Client: My target is an NmrA-like domain-containing protein from Oryza: MSAVGMKTACVTGGNGYIASALIKMLLQKGYAVNTTVRNPDDMRKNSHLKGLEALGTLKVFRADLDEDGSFDEAVNGCDYAFLVAAPVNLQSENPEVNS

My starting design is a 94-residue minibinder: SEEEAEEAIEIIKEFLEELKKKRPEFANLEIVVNPKEAEKVLSKKSKKKAKKLLKKFKKKKFKKIVVVILVLDEEDEPKAVIYPIELEEEEEEN

Here is the predicted structure of the unmutated complex.
């Protein structure tokens, strides 16, 4: 049990290689995490995130960088927002899913 | 607040150090916290990605949120740039 209040962090693109690793560390540190994916229904791309839910409070939101305002719900109420910009070769290890 | 921004920066620094230790592709990862130095080391493509993300969040009126942009550069040696931004509610006149 934490003696301090829980803080919430938003991590963008949470089904990405770098972002999912960051989410895992944040959850292990006791943070609540809101994250975003482009397609919440893509269970293959998002399966790793489902496993992370066991580590703590993780909420997954749909957001698209090309859609204005789509990140608002995920960021609302967060203390931090970690915007992950990684090169294509570091965003996904599964080429079939990353097409 | 400056304390929250420093905490957010420390979180990302710890994360990047762990990546360096655990992932061979990041063994030579250069961690850059200074925004001015970040402009010198980032590729043009990576700067565009960071600015696009920044623009999305600077237009939002979010109270007391610390935004950290983590950019991983595509150059021969990977660079991680920590670009902290504190977003404040815009004051309306009249």
């Amino acid at each position: 049990m934490s003696a301090v209040g829980m803080k919430t962090a938003c991590v963008t693109g949470g089904n990405g290689y770098i972002a999912s690793a960051l989410i895992k560390m944040l959850l292990q540190k006791g943070y609540a995490v809101n994250t975003t994916v482009r397609n919440p229904d893509d269970m293959r791309k998002n399966s790793h995130l489902k496993g992370l839910e066991a580590l703590g409070t993780l909420k997954v939101f749909r957001a698209d960088l090309d859609e204005d305002g789509s990140f608002d719900e995920a960021v609302n109420g967060c203390d931090y927002a970690f915007l992950v910009a990684a090169p294509v070769n570091l965003q996904s290890e599964n080429p079939e899913v990353n097409s | 607040s400056e304390e929250e921004a420093e905490e957010a920066i420390e979180i990302i620094k710890e994360f990047l150090e762990e990546l360096k230790k655990k992932r061979p592709e990041f063994a030579n990862l250069e961690i850059v916290v200074n925004p001015k130095e970040a402009e010198k080391v980032l590729s043009k493509k990576s700067k565009k990605k960071a600015k696009k993300l920044l623009k999305k969040f600077k237009k939002k009126k979010f109270k007391k949120i610390v935004v950290v942009i983590l950019v991983l550069d595509e150059e021969d040696e990977p660079k991680a740039v920590i670009y902290p931004i504190e977003l404040e509610e815009e004051e309306e006149e009249n």

How does it sit?

Consultant: Binder strand 2 pairs with the target strand around A81 to A85. Helix 1 covers target I18, L22, M25 and F82, while helix 3 meets target L65 and L83. All structures and binding effects here are computed, not measured.

Client: The residues I mutate are the binder's, and their contacts are the target's. The reference is the best design so far. How's binding affected by S to M at position 46, F to L at 62 and L to V at 70? S46 has no stable partner, F62 touches V75, and L70 pairs with L83 and A85.

Consultant: It isn't, really, in the predictions. M46 reaches A85 to P87, and the other contacts persist. Strand pairing uses backbone atoms, which probably explains why valine serves.

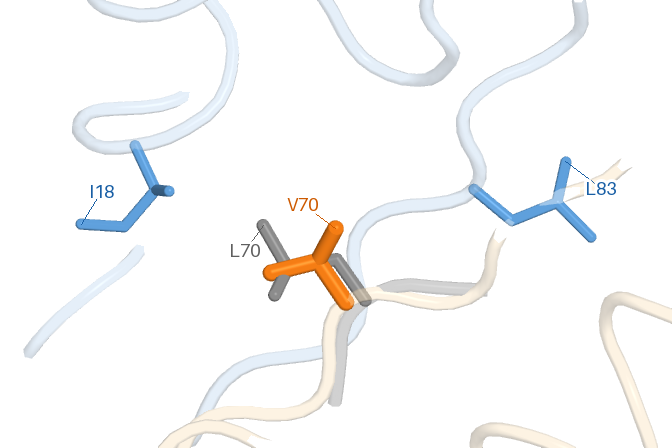
L to V at position 70 near target I18 and L83, with old side chains gray, new ones orange and target residues blue. In every panel, a dashed line is a polar contact in that particular model; the discussion ignores those that don't recur across predictions.

Client: Do E to I at position 4, E to Q at 18 and K to D at 60 enhance affinity? E4 grazes K7 and Y80, E18 grazes M25, and K60 salt-bridges D72.

Consultant: No, predicted affinity is comparable. I4 packs against Y80 and the bridge disappears, so either both matter little or they cancel.

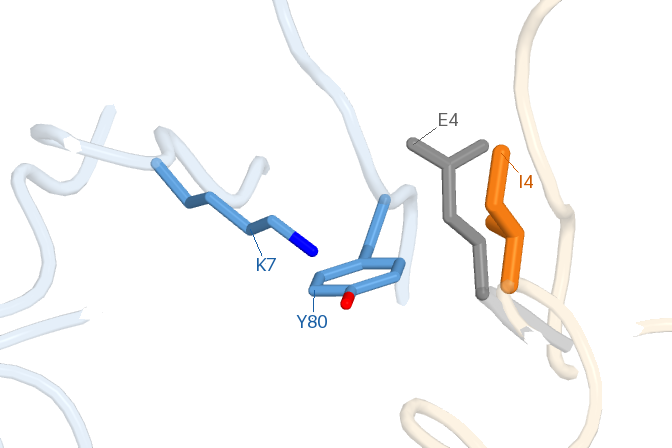
E to I at position 4, with target K7 and Y80.

Client: Should I expect a boost from A to V at position 8, F to Y at 15 and V to I at 66? A8 touches Y80 and F82, F15 covers I18, A21, L22 and M25, and V66 pairs with D79 and A81.

Consultant: No, expect a decline. Y15 hydrogen-bonds to I18's backbone, but I66 loses the strand pairing. That loss, or a hydroxyl in a greasy patch, may be responsible.

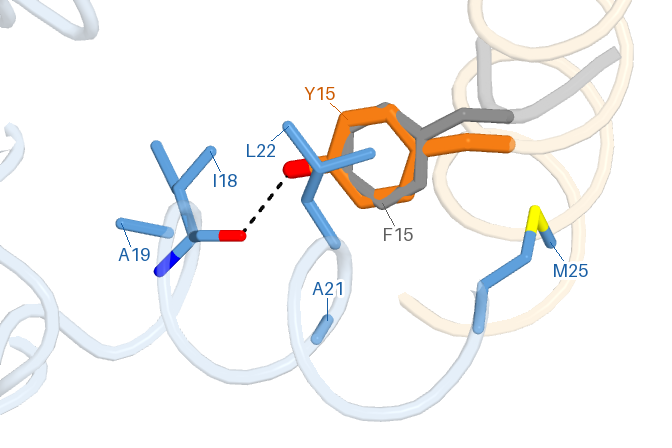
F to Y at position 15, with target I18, A21, L22 and M25.

Client: How would binding shift with E to K at position 7, F to P at 15 and E to L at 25? E7 bonds with K7, Y31 and Y80, F15 covers that patch, and E25 hydrogen-bonds to Y17.

Consultant: It is predicted to weaken sharply. Those polar bonds vanish, and L25 meets L90. P15 retains some packing, but proline probably distorts helix 1.

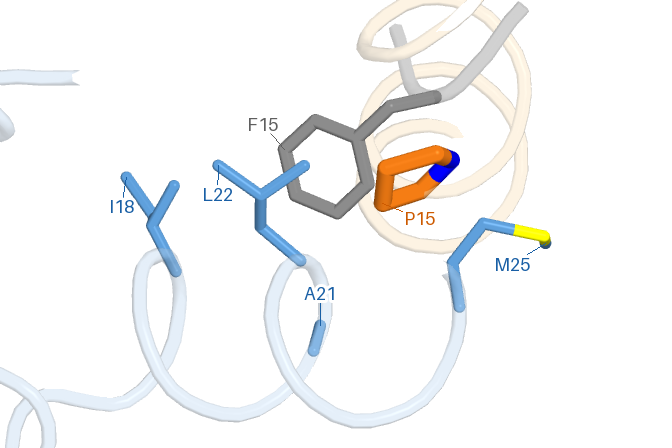
F to P at position 15, with target I18, A21, L22 and M25.

Client: What about F to I at position 15, I to W at 69 and V to M at 71? Besides F15's patch, I69 touches L83 and V71 grazes A85.

Consultant: Modelled binding suffers badly. W69 meets A85, M71 meets P87, and the binder shifts, breaking bonds to K29 and Y17. Bulky tryptophan or branched I15 may fit poorly.

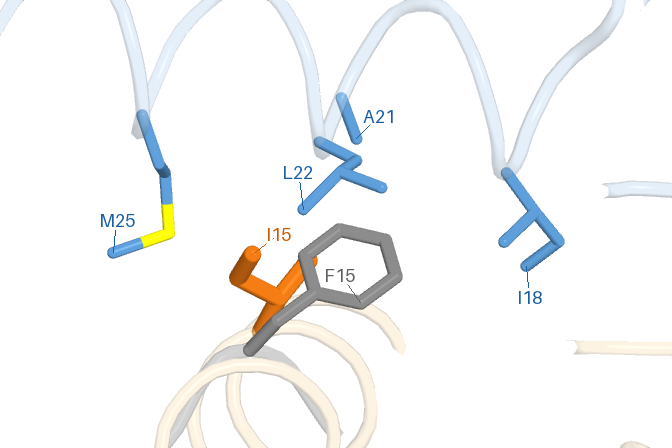
F to I at position 15, with target I18, A21, L22 and M25.

Client: Is affinity enhanced by I to M at position 11, E to I at 18 and F to Y at 62? I11 touches Y31 and F82, E18 grazes M25, and F62 touches V75.

Consultant: No, it is computed to be comparable. M11 trades F82 for Y80, I18 packs against M25, and Y62 hydrogen-bonds to D72. These positions seem tolerant.

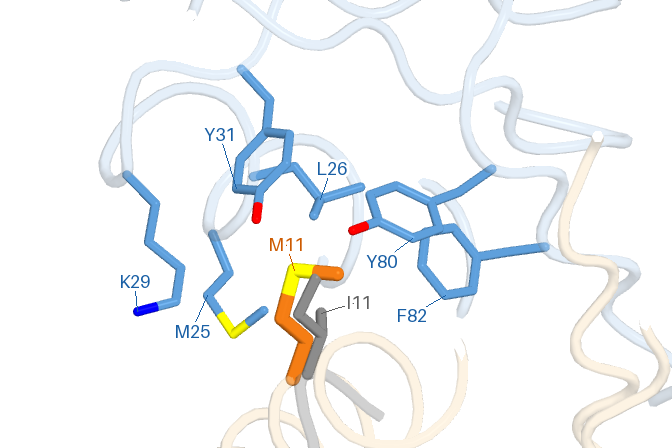
I to M at position 11, with target Y31, Y80 and F82.

Client: Should F to M at position 15, S to A at 46 and V to I at 68 boost binding? F15 covers its patch, S46 is free, and V68 pairs with A81 and L83.

Consultant: Expect no change. The binder shifts and I68 only packs against L83. M15 keeps A21, L22 and M25, so a flexible hydrophobic chain apparently suffices.

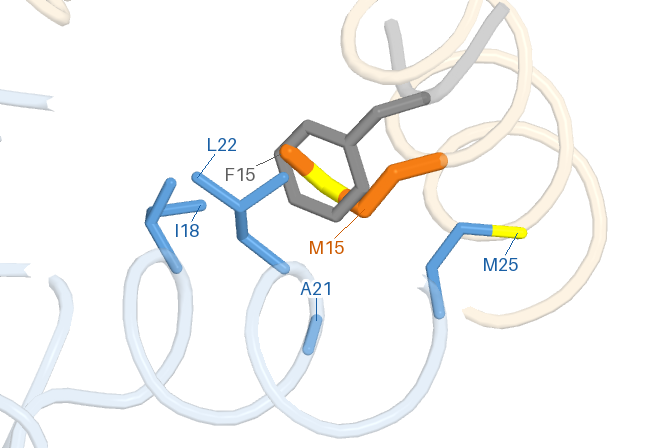
F to M at position 15, with target I18, A21, L22 and M25.

Client: How would binding respond to I to M at position 12, R to M at 23 and I to H at 65? I12 touches L22 and F82, R23 hydrogen-bonds to Y17, and I65 touches C78, Y80 and A81.

Consultant: The prediction hardly moves. M12 keeps F82, M23 packs against Y17, and H65 loses contact, suggesting I65's packing is dispensable.

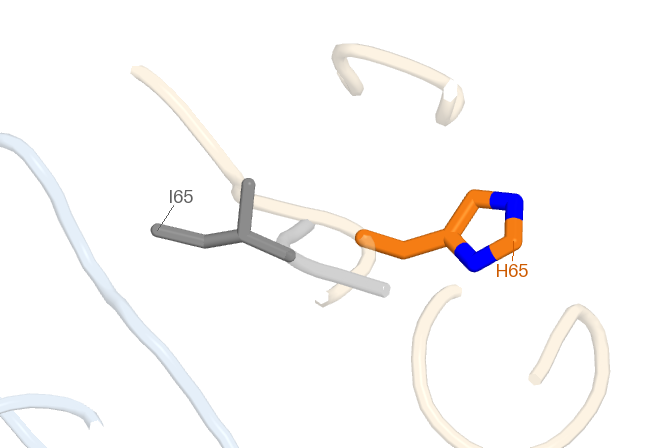
I to H at position 65, the old binder overlaid on the new pose, with no target residue close enough to draw.

Client: How's binding affected by E to R at position 7, I to M at 11 and I to L at 12? E7 bonds with K7, Y31 and Y80, while the isoleucines cover L22, Y31 and F82.

Consultant: Very little, as modelled. The hydrophobic contacts survive, while R7 merely brushes Y80. E7's bonds look optional, which points to proline in the earlier trial.

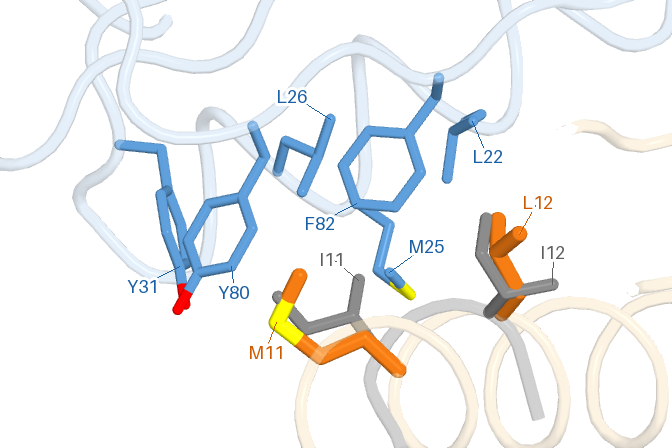
I to M at position 11 and I to L at 12, with target L22, Y31 and F82.

Client: Do F to W at position 15, L to G at 19 and R to Y at 23 enhance affinity? F15 covers its patch, L19 grazes I18, and R23 bonds to Y17.

Consultant: No, predicted affinity is greatly diminished. No reliable pose emerges, so contacts cannot explain it. Tryptophan may crowd the patch, and glycine may loosen the helix.

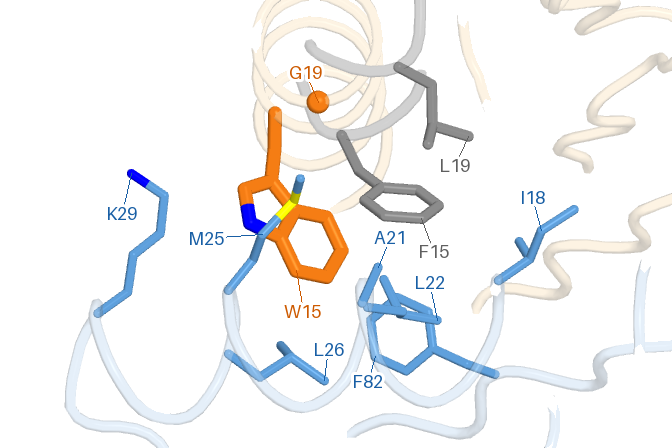
F to W at position 15 and L to G at 19, with target I18, L22 and M25.

Client: Should I expect a boost from K to Q at position 60, V to K at 67 and V to M at 68? K60 bridges to D72, V67 touches L83, and V68 pairs with A81 and L83.

Consultant: No, expect no change. Q60 finds the backbone of L65 and E67, K67 loses L83, and M68 stays paired. Gains may offset losses.

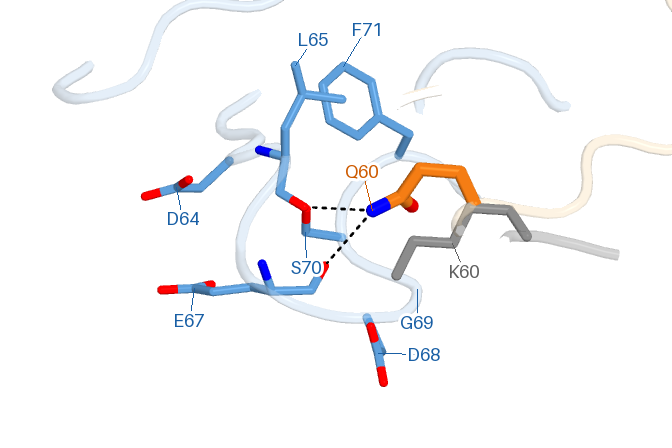
K to Q at position 60, the old binder overlaid on the new pose, with target L65, E67 and F71.

Client: How would binding shift with F to L at position 26, K to R at 56 and F to L at 62? They touch I18, L65 and V75, respectively.

Consultant: It is predicted to hold steady. R56 adds a salt bridge to D68, perhaps compensating for both leucines losing the old packing.

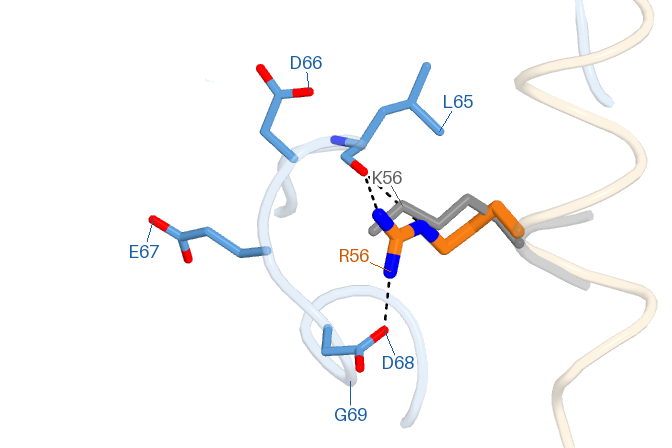
K to R at position 56, with target L65 and D68.

Client: And E to R at position 7, I to V at 11 and I to V at 65? E7 bridges to K7, I11 touches Y31 and F82, and I65 touches C78, Y80 and A81.

Consultant: Computed binding is much the same. R7 and V11 make only glancing contacts, while V65 pairs with A81. Smaller side chains seem acceptable at 11 and 65.

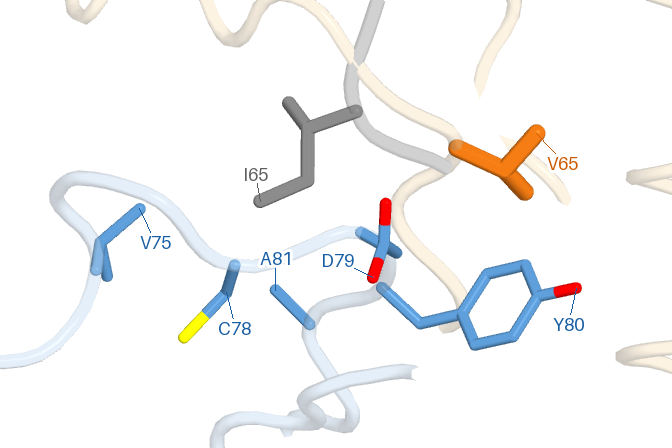
I to V at position 65, with target C78, Y80 and A81.

Client: Is affinity enhanced by L to V at position 19, K to R at 60 and E to G at 74? L19 grazes I18, K60 bridges to D72, and E74 touches P87.

Consultant: No, the prediction is comparable. R60 preserves the bridge, and the contacts lost at 19 and 74 were probably peripheral.

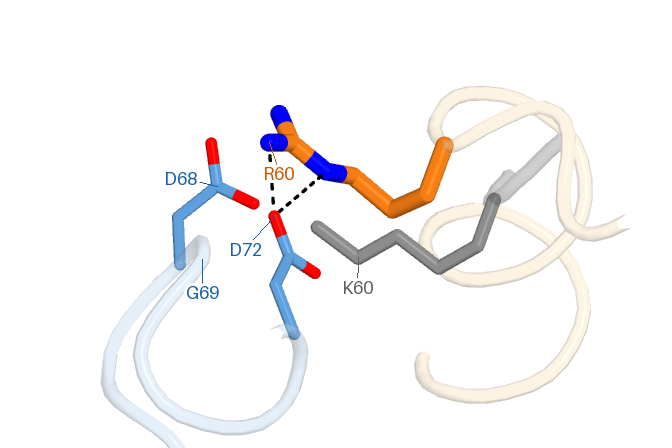
K to R at position 60, with target D72.

Client: Should F to M at position 15, K to G at 47 and A to Y at 50 boost binding? F15 covers its patch, while K47 and A50 have no stable partners.

Consultant: Yes, a large boost is predicted, making this the reference. Y50 packs against L65, L83 and A85, G47 touches nothing, and the strand pairing slides by two residues. M15 appeared earlier without a gain, so I suspect tyrosine covers hydrophobic surface alanine couldn't reach, though no trial isolates it.

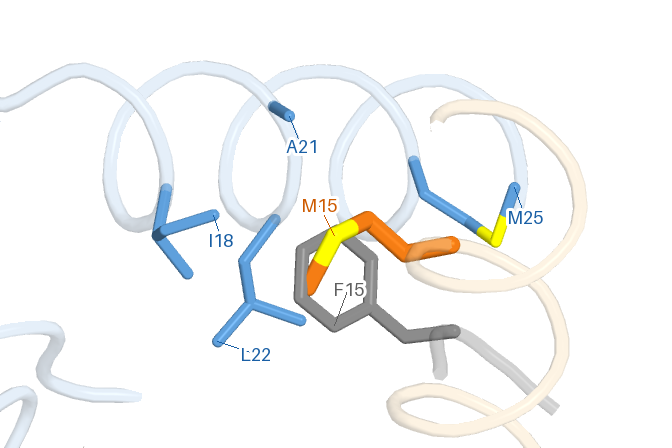
F to M at position 15, with target I18, A21, L22 and M25.

Client: How would that reference respond to S to N at position 46, K to H at 63 and V to E at 66? S46 grazes P87, K63 pairs with D79, and V66 now pairs with A81 and L83 and touches F82.

Consultant: Modelled binding weakens. The binder shifts, H63 disengages, and E66 loses L83 and F82. Glutamate probably suits this hydrophobic strand poorly.

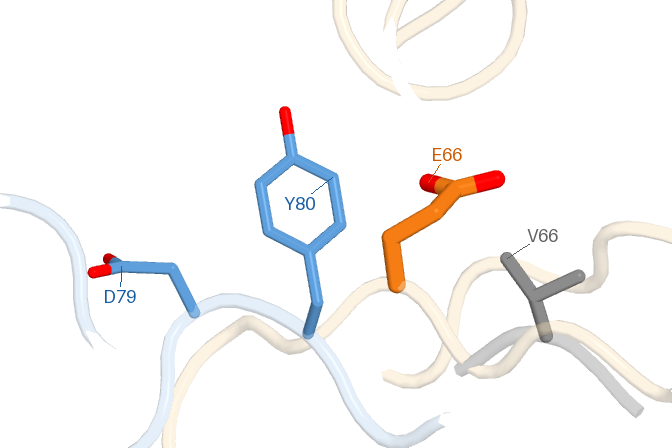
V to E at position 66, the old binder overlaid on the new pose, with target D79 and Y80.

Client: How's binding affected by R to H at position 23, Y to I at 50 and V to R at 68? R23 grazes Y17, Y50 covers L65, L83 and A85, and V68 pairs with L83 and A85.

Consultant: Very negatively, in the predictions. H23 bonds to Y17, but I50 loses contact and R68 comes unpaired. Either loss could explain it.

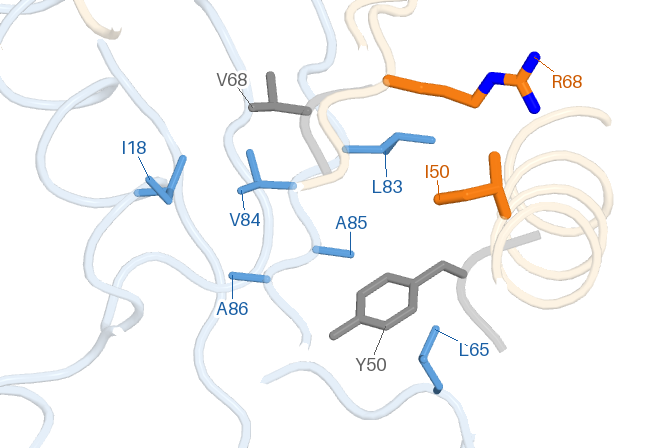
Y to I at position 50 and V to R at 68, with target L65, L83 and A85.

Client: Do A to E at position 8, K to L at 64 and L to V at 70 enhance affinity? A8 touches F82, K64 pairs with A81, and L70 pairs with A85 and touches I18, A86 and L90.

Consultant: Yes, predicted affinity is enhanced, so these mutations carry forward. E8 bridges to K7 and hydrogen-bonds to Y31, L64 adds packing against Y80, and V70 keeps all but A86. The additions at 8 and 64 plausibly share the credit.

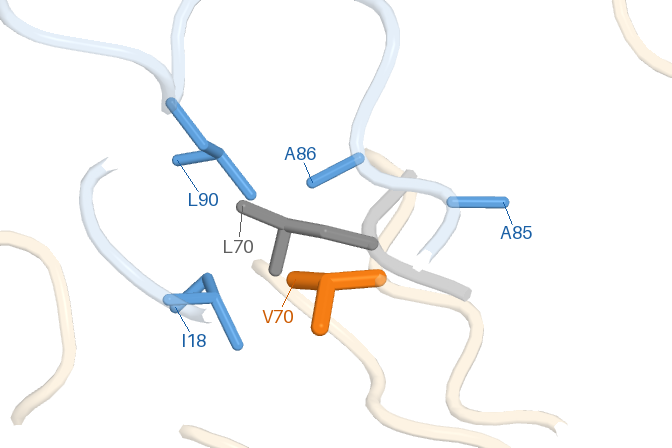
L to V at position 70, with target I18, A85, A86 and L90.

Client: Which design is best overall?

Consultant: That one, predicted to bind far better than the start, with M15, G47, Y50, E8, L64 and V70: SEEEAEEEIEIIKEMLEELKKKRPEFANLEIVVNPKEAEKVLSKKSGKKYKKLLKKFKKKKFKLIVVVIVVLDEEDEPKAVIYPIELEEEEEEN

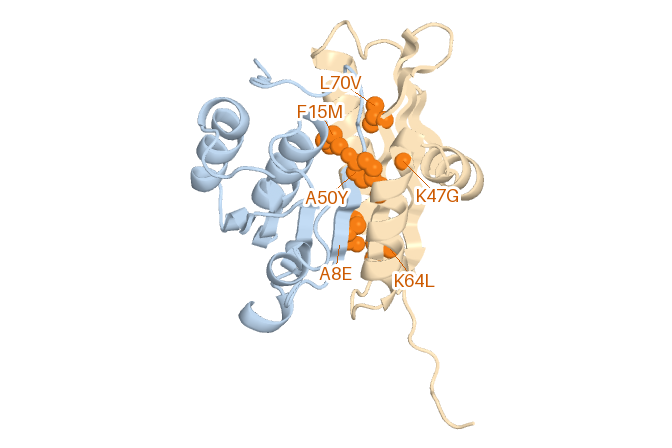
The final complex, target pale blue and binder pale orange, with side chains that differ from the start as orange spheres.

Client: What does this target want?

Consultant: The predictions favor a hydrophobic binder strand, with L64, V66, V68 and V70 pairing along target A81 to A85. They favor an aromatic at 50, beside binder L53 and F57, over target L65 and L83. Position 15 suits methionine or phenylalanine against target L22 and M25, and glutamate at 8 complements target K7 and Y31.

They disfavor designs with charges at 66 or 68, isoleucine at 50, or proline, isoleucine, tyrosine or tryptophan at 15. Mutations always came in threes, so each individual preference remains an inference.